Fitting a small helical binder to a TorD family chaperone

How does a small protein grip a surface that is part greasy and part charged? The site we are considering, on a TorD family molecular chaperone from Eggerthella, mixes hydrophobic side chains with acids, bases and exposed loop backbone. A binder has to cover the nonpolar patches while leaving the polar groups with partners or with water. Every structure and every effect on binding here comes from computation, and none has been measured.

Here is the target: MARTPPALTRDPPCFPCAGVSPAGAPNRRGRRKTTSLRLSPRHRAKPPPYPSSKETPMLTHTQLLDFFSESASTYRFLSQVFFKELNDQAIAELAAAEYPDDTGNACLDEGYRLVRRYFAFSATDRRTQLACEYARIFLAAGVFTKERQTAVPYESVFTGDERIMMGDARDDVVARFLEDGFQVNPDLHEPEDHLAFEPEYLVNMNERAGEQAQAKDKARLRRNVVRQLEFIDGHLLNWIPALRDVAQEYAKLTFYPGMLLVAQGALEQGRDLLRDILEQLDGTSAAA

And here is the starting minibinder, 85 residues long: MSKKEKEKKILFQHFYHYIKGEGPFLSKESIKELKKLADKPEFLEIDGKAFDEAEKRALGKGVSLKELAKIYAQATDEYLKELKK

Predicted structure:
Amino acid sequence: MARTPPALTRDPPCFPCAGVSPAGAPNRRGRRKTTSLRLSPRHRAKPPPYPSSKETPMLTHTQLLDFFSESASTYRFLSQVFFKELNDQAIAELAAAEYPDDTGNACLDEGYRLVRRYFAFSATDRRTQLACEYARIFLAAGVFTKERQTAVPYESVFTGDERIMMGDARDDVVARFLEDGFQVNPDLHEPEDHLAFEPEYLVNMNERAGEQAQAKDKARLRRNVVRQLEFIDGHLLNWIPALRDVAQEYAKLTFYPGMLLVAQGALEQGRDLLRDILEQLDGTSAAA
Amino acid sequence: MSKKEKEKKILFQHFYHYIKGEGPFLSKESIKELKKLADKPEFLEIDGKAFDEAEKRALGKGVSLKELAKIYAQATDEYLKELKK
Repeated sequence: MARTPPALTRDPPCFPCAGVSPAGAPNRRGRRKTTSLRLSPRHRAKPPPYPSSKETPMLTHTQLLDFFSESASTYRFLSQVFFKELNDQAIAELAAAEYPDDTGNACLDEGYRLVRRYFAFSATDRRTQLACEYARIFLAAGVFTKERQTAVPYESVFTGDERIMMGDARDDVVARFLEDGFQVNPDLHEPEDHLAFEPEYLVNMNERAGEQAQAKDKARLRRNVVRQLEFIDGHLLNWIPALRDVAQEYAKLTFYPGMLLVAQGALEQGRDLLRDILEQLDGTSAAA
Repeated sequence: MSKKEKEKKILFQHFYHYIKGEGPFLSKESIKELKKLADKPEFLEIDGKAFDEAEKRALGKGVSLKELAKIYAQATDEYLKELKK
């Protein structure tokens, strides 16, 4: 039986990639709305692990550009998985995908194992199964309670004293988007601190970082890398682990708990590689 | 809890994204009944049973979240009607 892996995406699906875009960009791309998912985990092109030796290898110019391109693709995939229910095409692509089993990151490895587990057993109606699971976990359908944290997918629900939507975390994310020249498409009717939009900020920043690296604009690239690190720590990894823990309490399937682990692991690896890039840009002796 | 806060809680629990854009799918009578129950434990029982029923009706039909939200609202309407008997 052929072991041909599923095609890795060269272009991410167009939903909800129109959620966060450069400010002032025209929105005349209405025909480009597609909900198709392309699987973006790159089981062959993993980001280089942080070396355990005393010598940190320098990224070549080409490797640097590949990192930013691959990071943008990864964060776009995560945004798409969490924005709304999966359609039939996305489910078929995810079912046919190969998932790495030794990435060097514990969350990625466990997350991929759980996703593989969901797809290992046949189901008569995965479309409905996953739609019900999305509603149960992320929309609090049938599980809402005042006494337990819900897994509704907004940073402000997991931070601040009141733990409600539209709190301080959302305002901070809006300010960050404006500072970097981004805005959320208002037609989507979702606040900026949604689990799908925060990774989309990283999509835009990595695409910009690729342009800055190509132009050899070291000063802007360095600033971009620092801002990504601040956002990962301050607006993503500060709450995604807690969201995952709550989601596990409500989940009936391993798919979304697995995908939340993948999100945490991808952010951890991306953060570690951005730290290496920052050291390289600063010309530390570790690059020798 | 203010009247607007109770209404927002009810609408949130019925697929917030779809109710805001295309709803409410609940009948006006059901919305009135749920507002009375918003702070009571009966609300959680109704919500849980209605969603379990909606899931049962939807399996095998390949539904979207919008279709599921309509089935969930219908099950909620039916359950509230039975409780008033």

At the start, the binder's third helix sets Phe51 against the target's Cys132, Ala135, Arg136 and Ala141, while binder Glu55 pairs with target Arg136 and Lys252. The following loop hydrogen-bonds through its backbone to target Asp125 and Thr128, and the first and fourth helices add packing. Residues I mention with numbers below 80 belong to the binder, and those above belong to the target. Each variant is built on the best design so far, which I call the reference.

Relative to the starting design, K9R/D52E/A58S/L68Y makes the predicted interaction much weaker. The binder sits in a different orientation, where Arg9 lacks the contact Lys9 had with target Phe144, and Tyr68 lies against Met165 instead of Cys132. The tyrosine may be too bulky for the leucine's place, but four simultaneous substitutions leave the cause open.

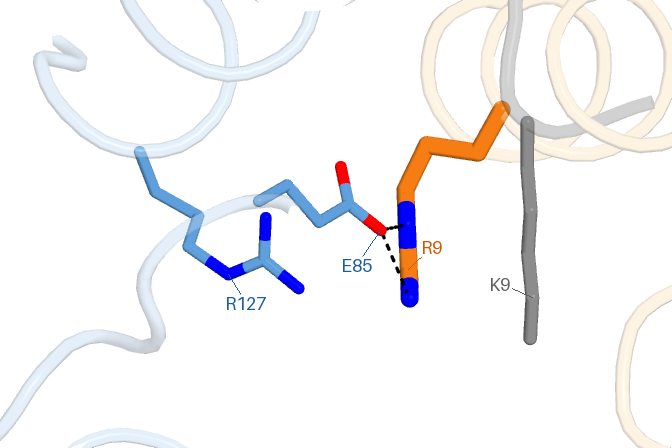
K9R near target Glu85 and Arg127, with the old binder laid onto the new pose; old side chains are gray, new ones orange and target residues blue. Dashes in these pictures mark polar contacts in a single prediction; the discussion ignores those that don't recur across predictions.

The sequence containing H17L/K20R/G21M/V63I is predicted to bind more tightly, and it becomes the reference. His17 and Lys20 only grazed the target, and Gly21 had no lasting contact. Now, in a shifted pose, Leu17 rests on target Val152 and Met165, Arg20 forms a salt bridge with Glu190, and Met21 covers Ala135 and Leu139. Ile63 meets Thr128 just as the valine did. Binder Lys9 and Gln13 also engage the target loop from Glu162 to Met165, although Phe12 leaves Val152. The first helix seems to gain by matching both hydrophobic surface and charge, but the credit belongs to the group.

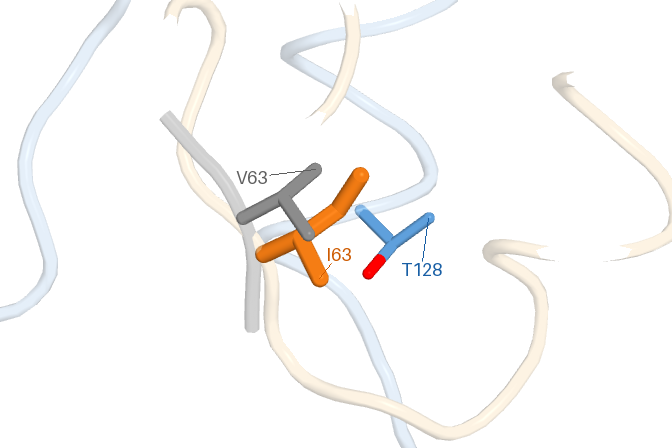
V63I beside target Thr128.

E7Q/Q13M/L44Y/I63E probably lowers the computed affinity. Gln13 lay against target Ile164 and Met165 and hydrogen-bonded to the Met165 backbone. Methionine cannot replace that bond and settles on Val152. Glu63 keeps the backbone bond to Thr128 but loses the packing, and position 7 stays out of contact. Tyr44 extends from Phe144 to Thr145 and Lys146, apparently without making up for the losses.

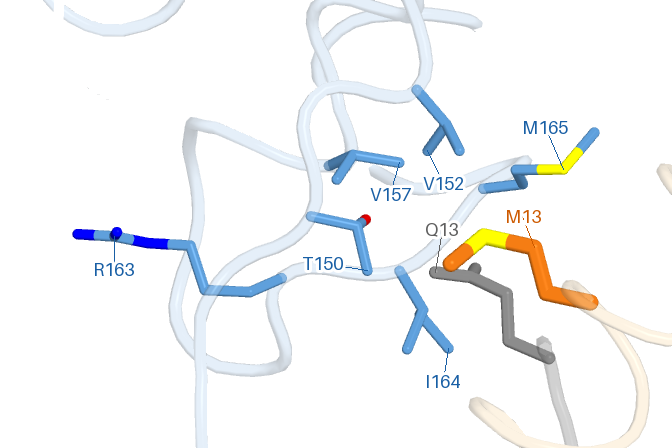
Q13M with target Val152, Ile164, Met165 and their neighbors.

The predicted affinity conferred by D47E/F51V/G62L/L65N trails that of the reference by a wide margin. Val51 retains Cys132 and Ala141 but does not reach Ala135 or Arg136, as the aromatic ring did. Leu62 loses the glycine's backbone bonds to Asp125 and Thr128, perhaps because the loop needs glycine's flexibility. Asn65 leaves Glu85 and Leu139 for Leu86 and Arg127, and Glu47 trades a hydrogen bond to Gly142 for contact with Ala141. Several anchors go at once, and the binder shifts.

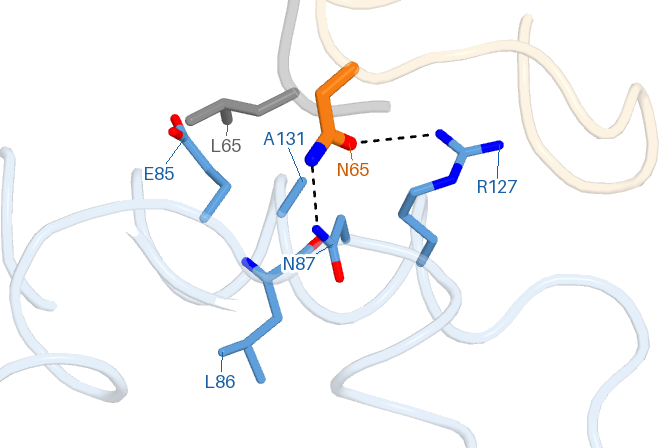
L65N among target Glu85, Leu86, Arg127 and Ala131, with the old binder laid onto the new pose.

Set against the reference, E7A/R20W/D47F/I63E is far weaker in the prediction. Two charged side chains with polar partners become aromatics with no partner: Trp20 gives up the salt bridge to Glu190, and Phe47 the hydrogen bond to Gly142. Glu63 again holds Thr128 by backbone alone. Ala7 finds Ile164 as the binder moves, but Gln13 lets go of it. A large hydrophobic group seems of little use without a surface to lie on.

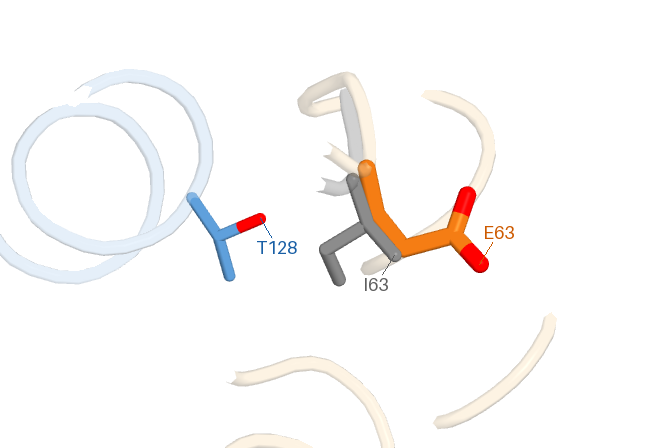
I63E next to target Thr128.

Q13F/L17Y/E45Q/S64A leaves the modelled interaction about as strong as before, so the reference stays. Phe13 exchanges Ile164 and Met165 for Thr150 and Val152. Tyr17 moves from Val152 and Met165 to Ala135, Leu139 and Ala141, while binder Met21 loses its place there. Positions 45 and 64 contribute little either way. This looks like an even trade between two ways of covering the same region.

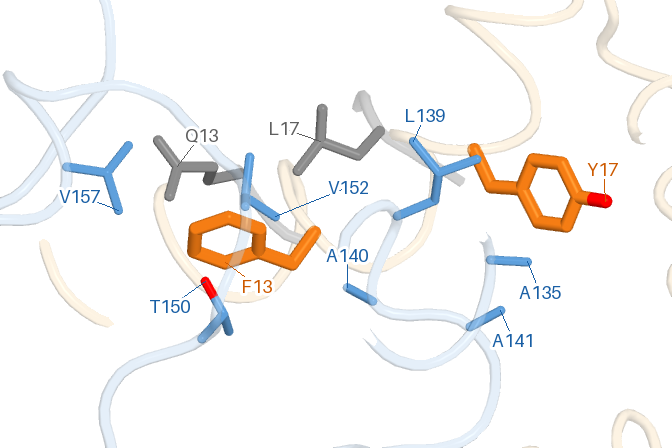
Q13F and L17Y with target Ala135, Leu139, Ala141, Thr150 and Val152.

The sequence containing R20Q/K36E is expected to bind more loosely. Position 36 has no stable contact in either form, so the likely cause is neutral Gln20, which forfeits the salt bridge to target Glu190. Binder Met21 also comes off Leu139. This points to a positive charge at position 20, although a longer-range effect of the charge reversal at 36 remains possible.

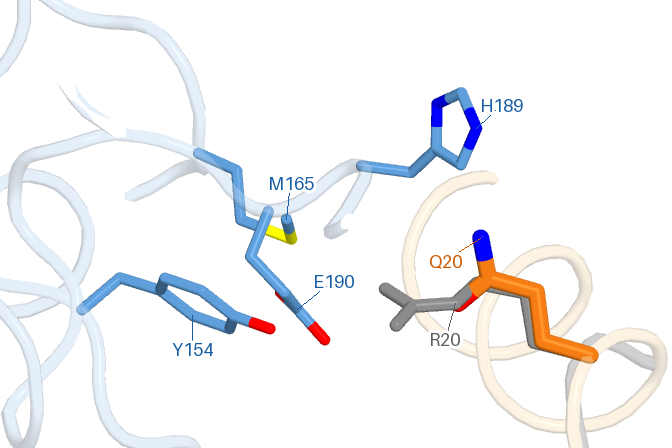
R20Q near target Tyr154, His189 and Glu190.

H14L/M21L/E55K/A58M sharply lowers the predicted affinity. No reliable bound arrangement emerges, so we can only reason from the old contacts. His14 and Ala58 were marginal, and Met21 covered Ala135 and Leu139. Glu55 paired with target Arg136 and Lys252, and a lysine there would face two like charges. That repulsion is a plausible cause, though it is not isolated.

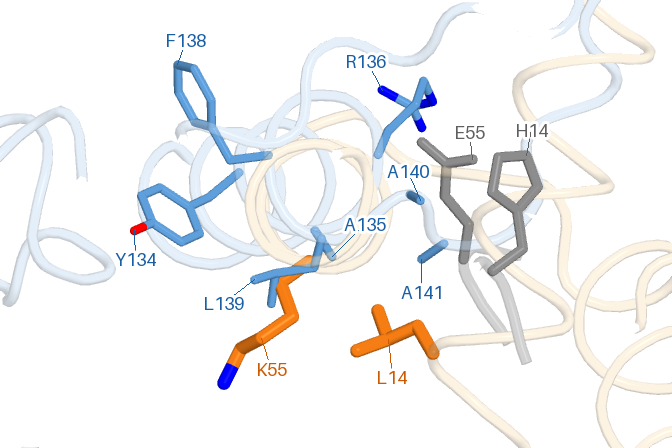
E55K and H14L laid onto the earlier design's pose, with the target stretch from Tyr134 to Ala141.

The computed affinity conferred by M1K/M21L/E45F/I63Q roughly equals that of the reference, which is kept. Leu21 retains Leu139 without Ala135, and Gln63 preserves both the backbone bond and the packing at Thr128. Lys1 drops the methionine's contact with Glu162, and Phe45 finds no partner. Since leucine is tolerated at 21 here, it is unlikely to explain the previous result alone.

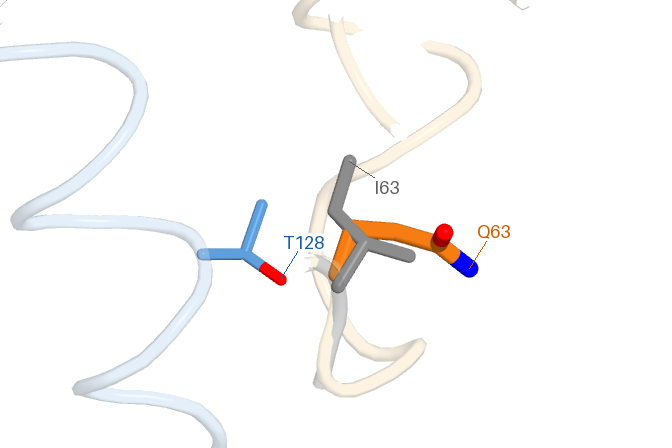
I63Q alongside target Thr128.

Compared with the reference, K6E/L17T/R20Q/E45Q is predicted to be far weaker, and its placement on the target is too uncertain to interpret. Thr17 offers less hydrophobic surface than the leucine that lay on Val152 and Met165, Gln20 again removes the charge facing Glu190, and Glu6 brings an acid near target Asp161 and Glu162. These costs may add up. E45Q has already appeared without evident harm.

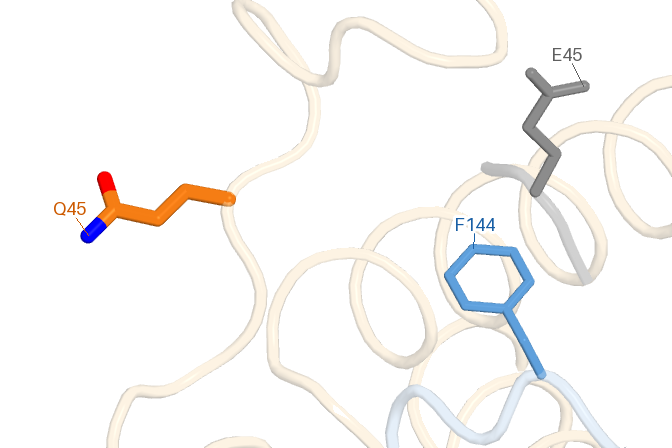
E45Q and target Phe144, with the variant laid onto the earlier design's pose.

K6R/H14F/M21S/L68A makes the modelled interaction much weaker. Ser21 loses the methionine's hold on Ala135 and Leu139, and Ala68 loses the leucine's contact with Cys132. In the shifted pose, Arg6 only brushes Lys146 and Phe14 has no steady partner. Shrinking two hydrophobic side chains probably leaves this target helix poorly covered.

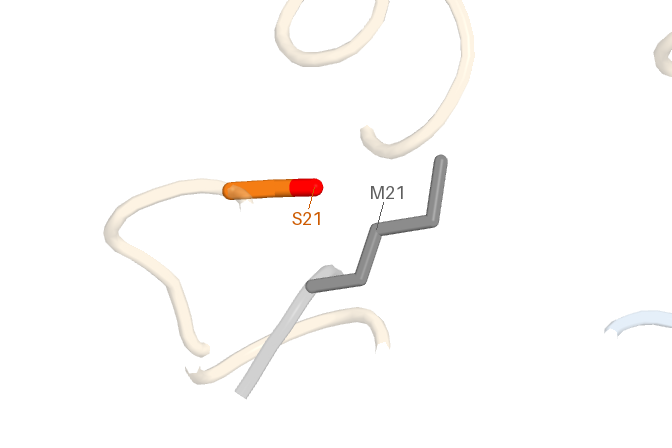
M21S, with the old binder laid onto the new pose and no target residue close enough to be drawn.

The sequence containing D47Q/L68F binds more loosely in the prediction. Gln47 loses the aspartate's hydrogen bond to Gly142 and merely skims Phe144, while Phe68 still touches Cys132. Farther away, binder Gln13 releases Ile164 and Met165 as Tyr16 gains Leu139 and Tyr154. The lost bonds or the larger ring could be responsible, and the contacts do not tell us which.

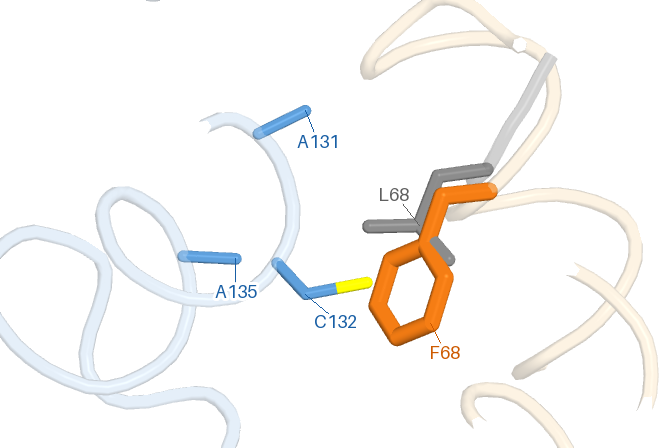
L68F with target Ala131, Cys132 and Ala135.

F12Q/R20K probably does little to the predicted affinity, and the reference is unchanged. Phe12 had no stable contact left to lose, and Lys20 keeps the salt bridge to Glu190. Taken with the glutamine and tryptophan variants, this suggests that in this pose the positive charge matters more than which side chain supplies it.

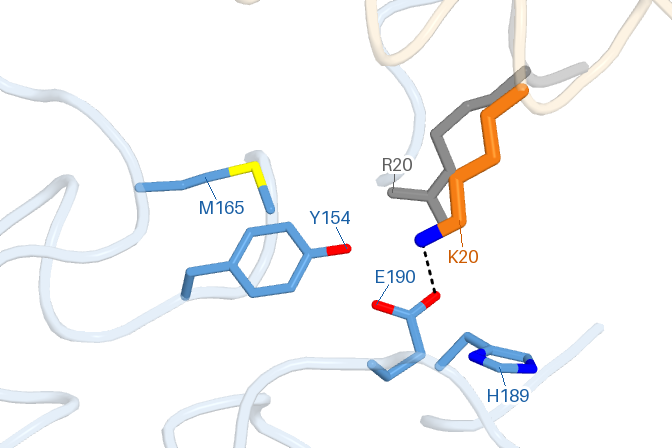
R20K near target Tyr154, His189 and Glu190.

The predicted affinity conferred by P41D/D47K exceeds that of the reference, and both substitutions are carried forward. Pro41 had no partner, whereas Asp41 forms a salt bridge with target Lys146. Lys47 replaces the aspartate's bond to Gly142 with bonds to the backbone of Ala140 and Val143, as suits an amino group that can donate to carbonyl oxygens. Binder Glu7 and Leu11 also close against Lys146, while Met21 loses Ala135 and Phe51 loses Gly142. The two substitutions plausibly secure the same target loop together, and we cannot separate their shares.

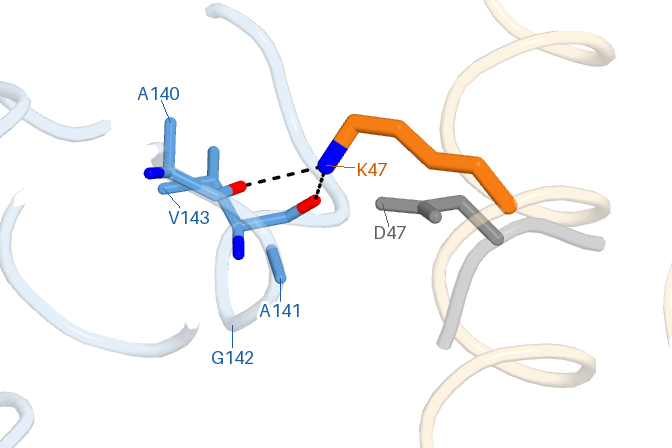
D47K beside target Ala140, Ala141, Gly142 and Val143.

Against this new reference, E45P/E55D/I63S/L65G is computed to be far weaker. The shorter Asp55 still pairs with Arg136 but no longer with Lys252. Gly65 keeps the backbone bond to Glu85 but loses the leucine's packing on Glu85, Ala131 and Leu139. Ser63 maintains the Thr128 contacts, and position 45 remains peripheral. Lost reach and packing are likely causes, and proline and glycine may also destabilize their helices.

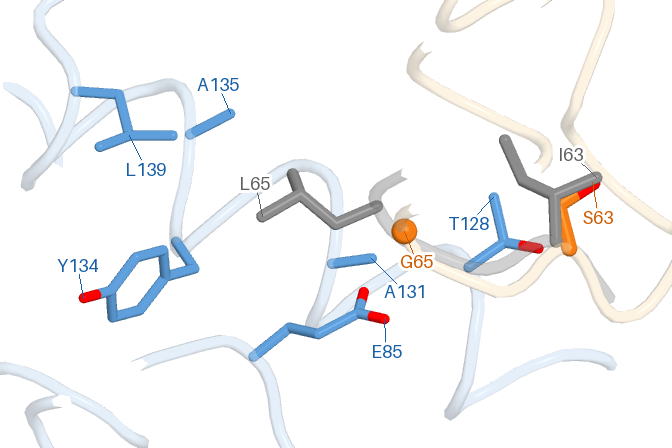
L65G and I63S with target Glu85, Thr128, Ala131 and Leu139.

D41Y/L44R/E55W/I63N makes the predicted interaction much weaker, with no dependable pose. Tyr41 and Trp55 remove the acids that paired with target Lys146, Arg136 and Lys252. Arg44 puts a positive charge where leucine lay against Phe144, Thr145 and Lys146. The charge mismatch is the more likely explanation, given that Asn63 occupies a position that has accepted glutamine.

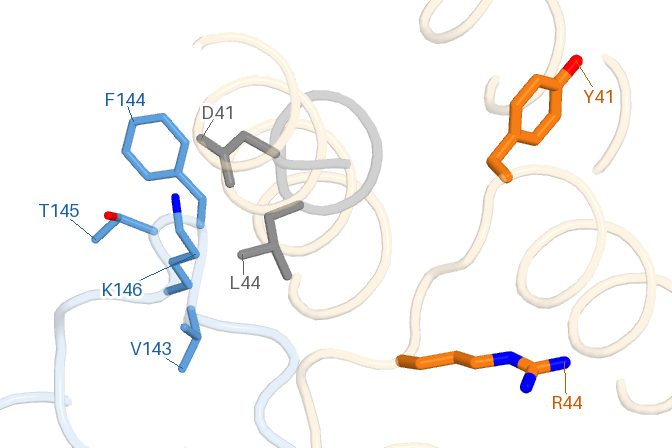
L44R and D41Y laid onto the earlier design's pose, with target Val143, Phe144, Thr145 and Lys146.

The best design overall therefore carries H17L/K20R/G21M/P41D/D47K/V63I. It is predicted to bind far better than the starting design, through a confidently modelled interface.

Its sequence is: MSKKEKEKKILFQHFYLYIRMEGPFLSKESIKELKKLADKDEFLEIKGKAFDEAEKRALGKGISLKELAKIYAQATDEYLKELKK

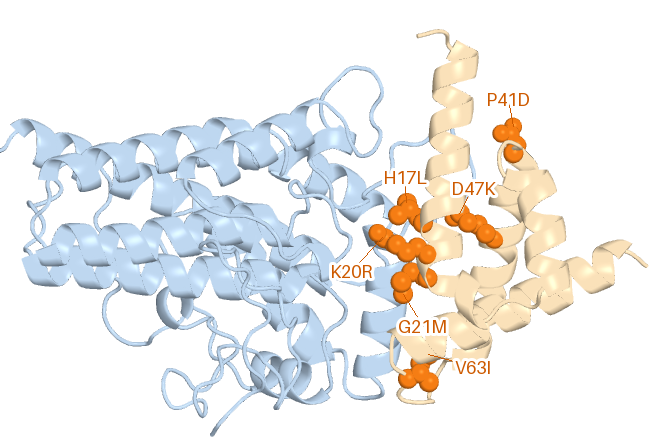
The whole final complex, with the target in pale blue, the binder in pale orange and the side chains that differ from the start as orange spheres.

So what does this target want? Bearing in mind that the substitutions came in groups, the predictions favor a well-filled hydrophobic center. Binder Phe51, Leu65, Leu68 and a methionine or leucine at 21 cover the target helix around Cys132, Ala135 and Leu139. Leu17 lies on Val152, and Leu44 on Phe144.

Around that center, they favor matched charges: arginine or lysine at 20 for Glu190, aspartate at 41 for Lys146, and glutamate at 55, long enough to reach both Arg136 and Lys252. Target backbone offers further purchase to Lys47 and Gln13, though aromatics at 13 and 17 together do about as well. The binder loop from 60 to 63 holds Asp125 and Thr128 mainly through its own backbone, with glycine favored at 62 and a side chain at 63 that can rest on Thr128.

The predictions argue against shrinking the hydrophobic anchors, enlarging Leu68 to an aromatic, removing or reversing the paired charges, and putting bulky rings where the target offers a polar partner.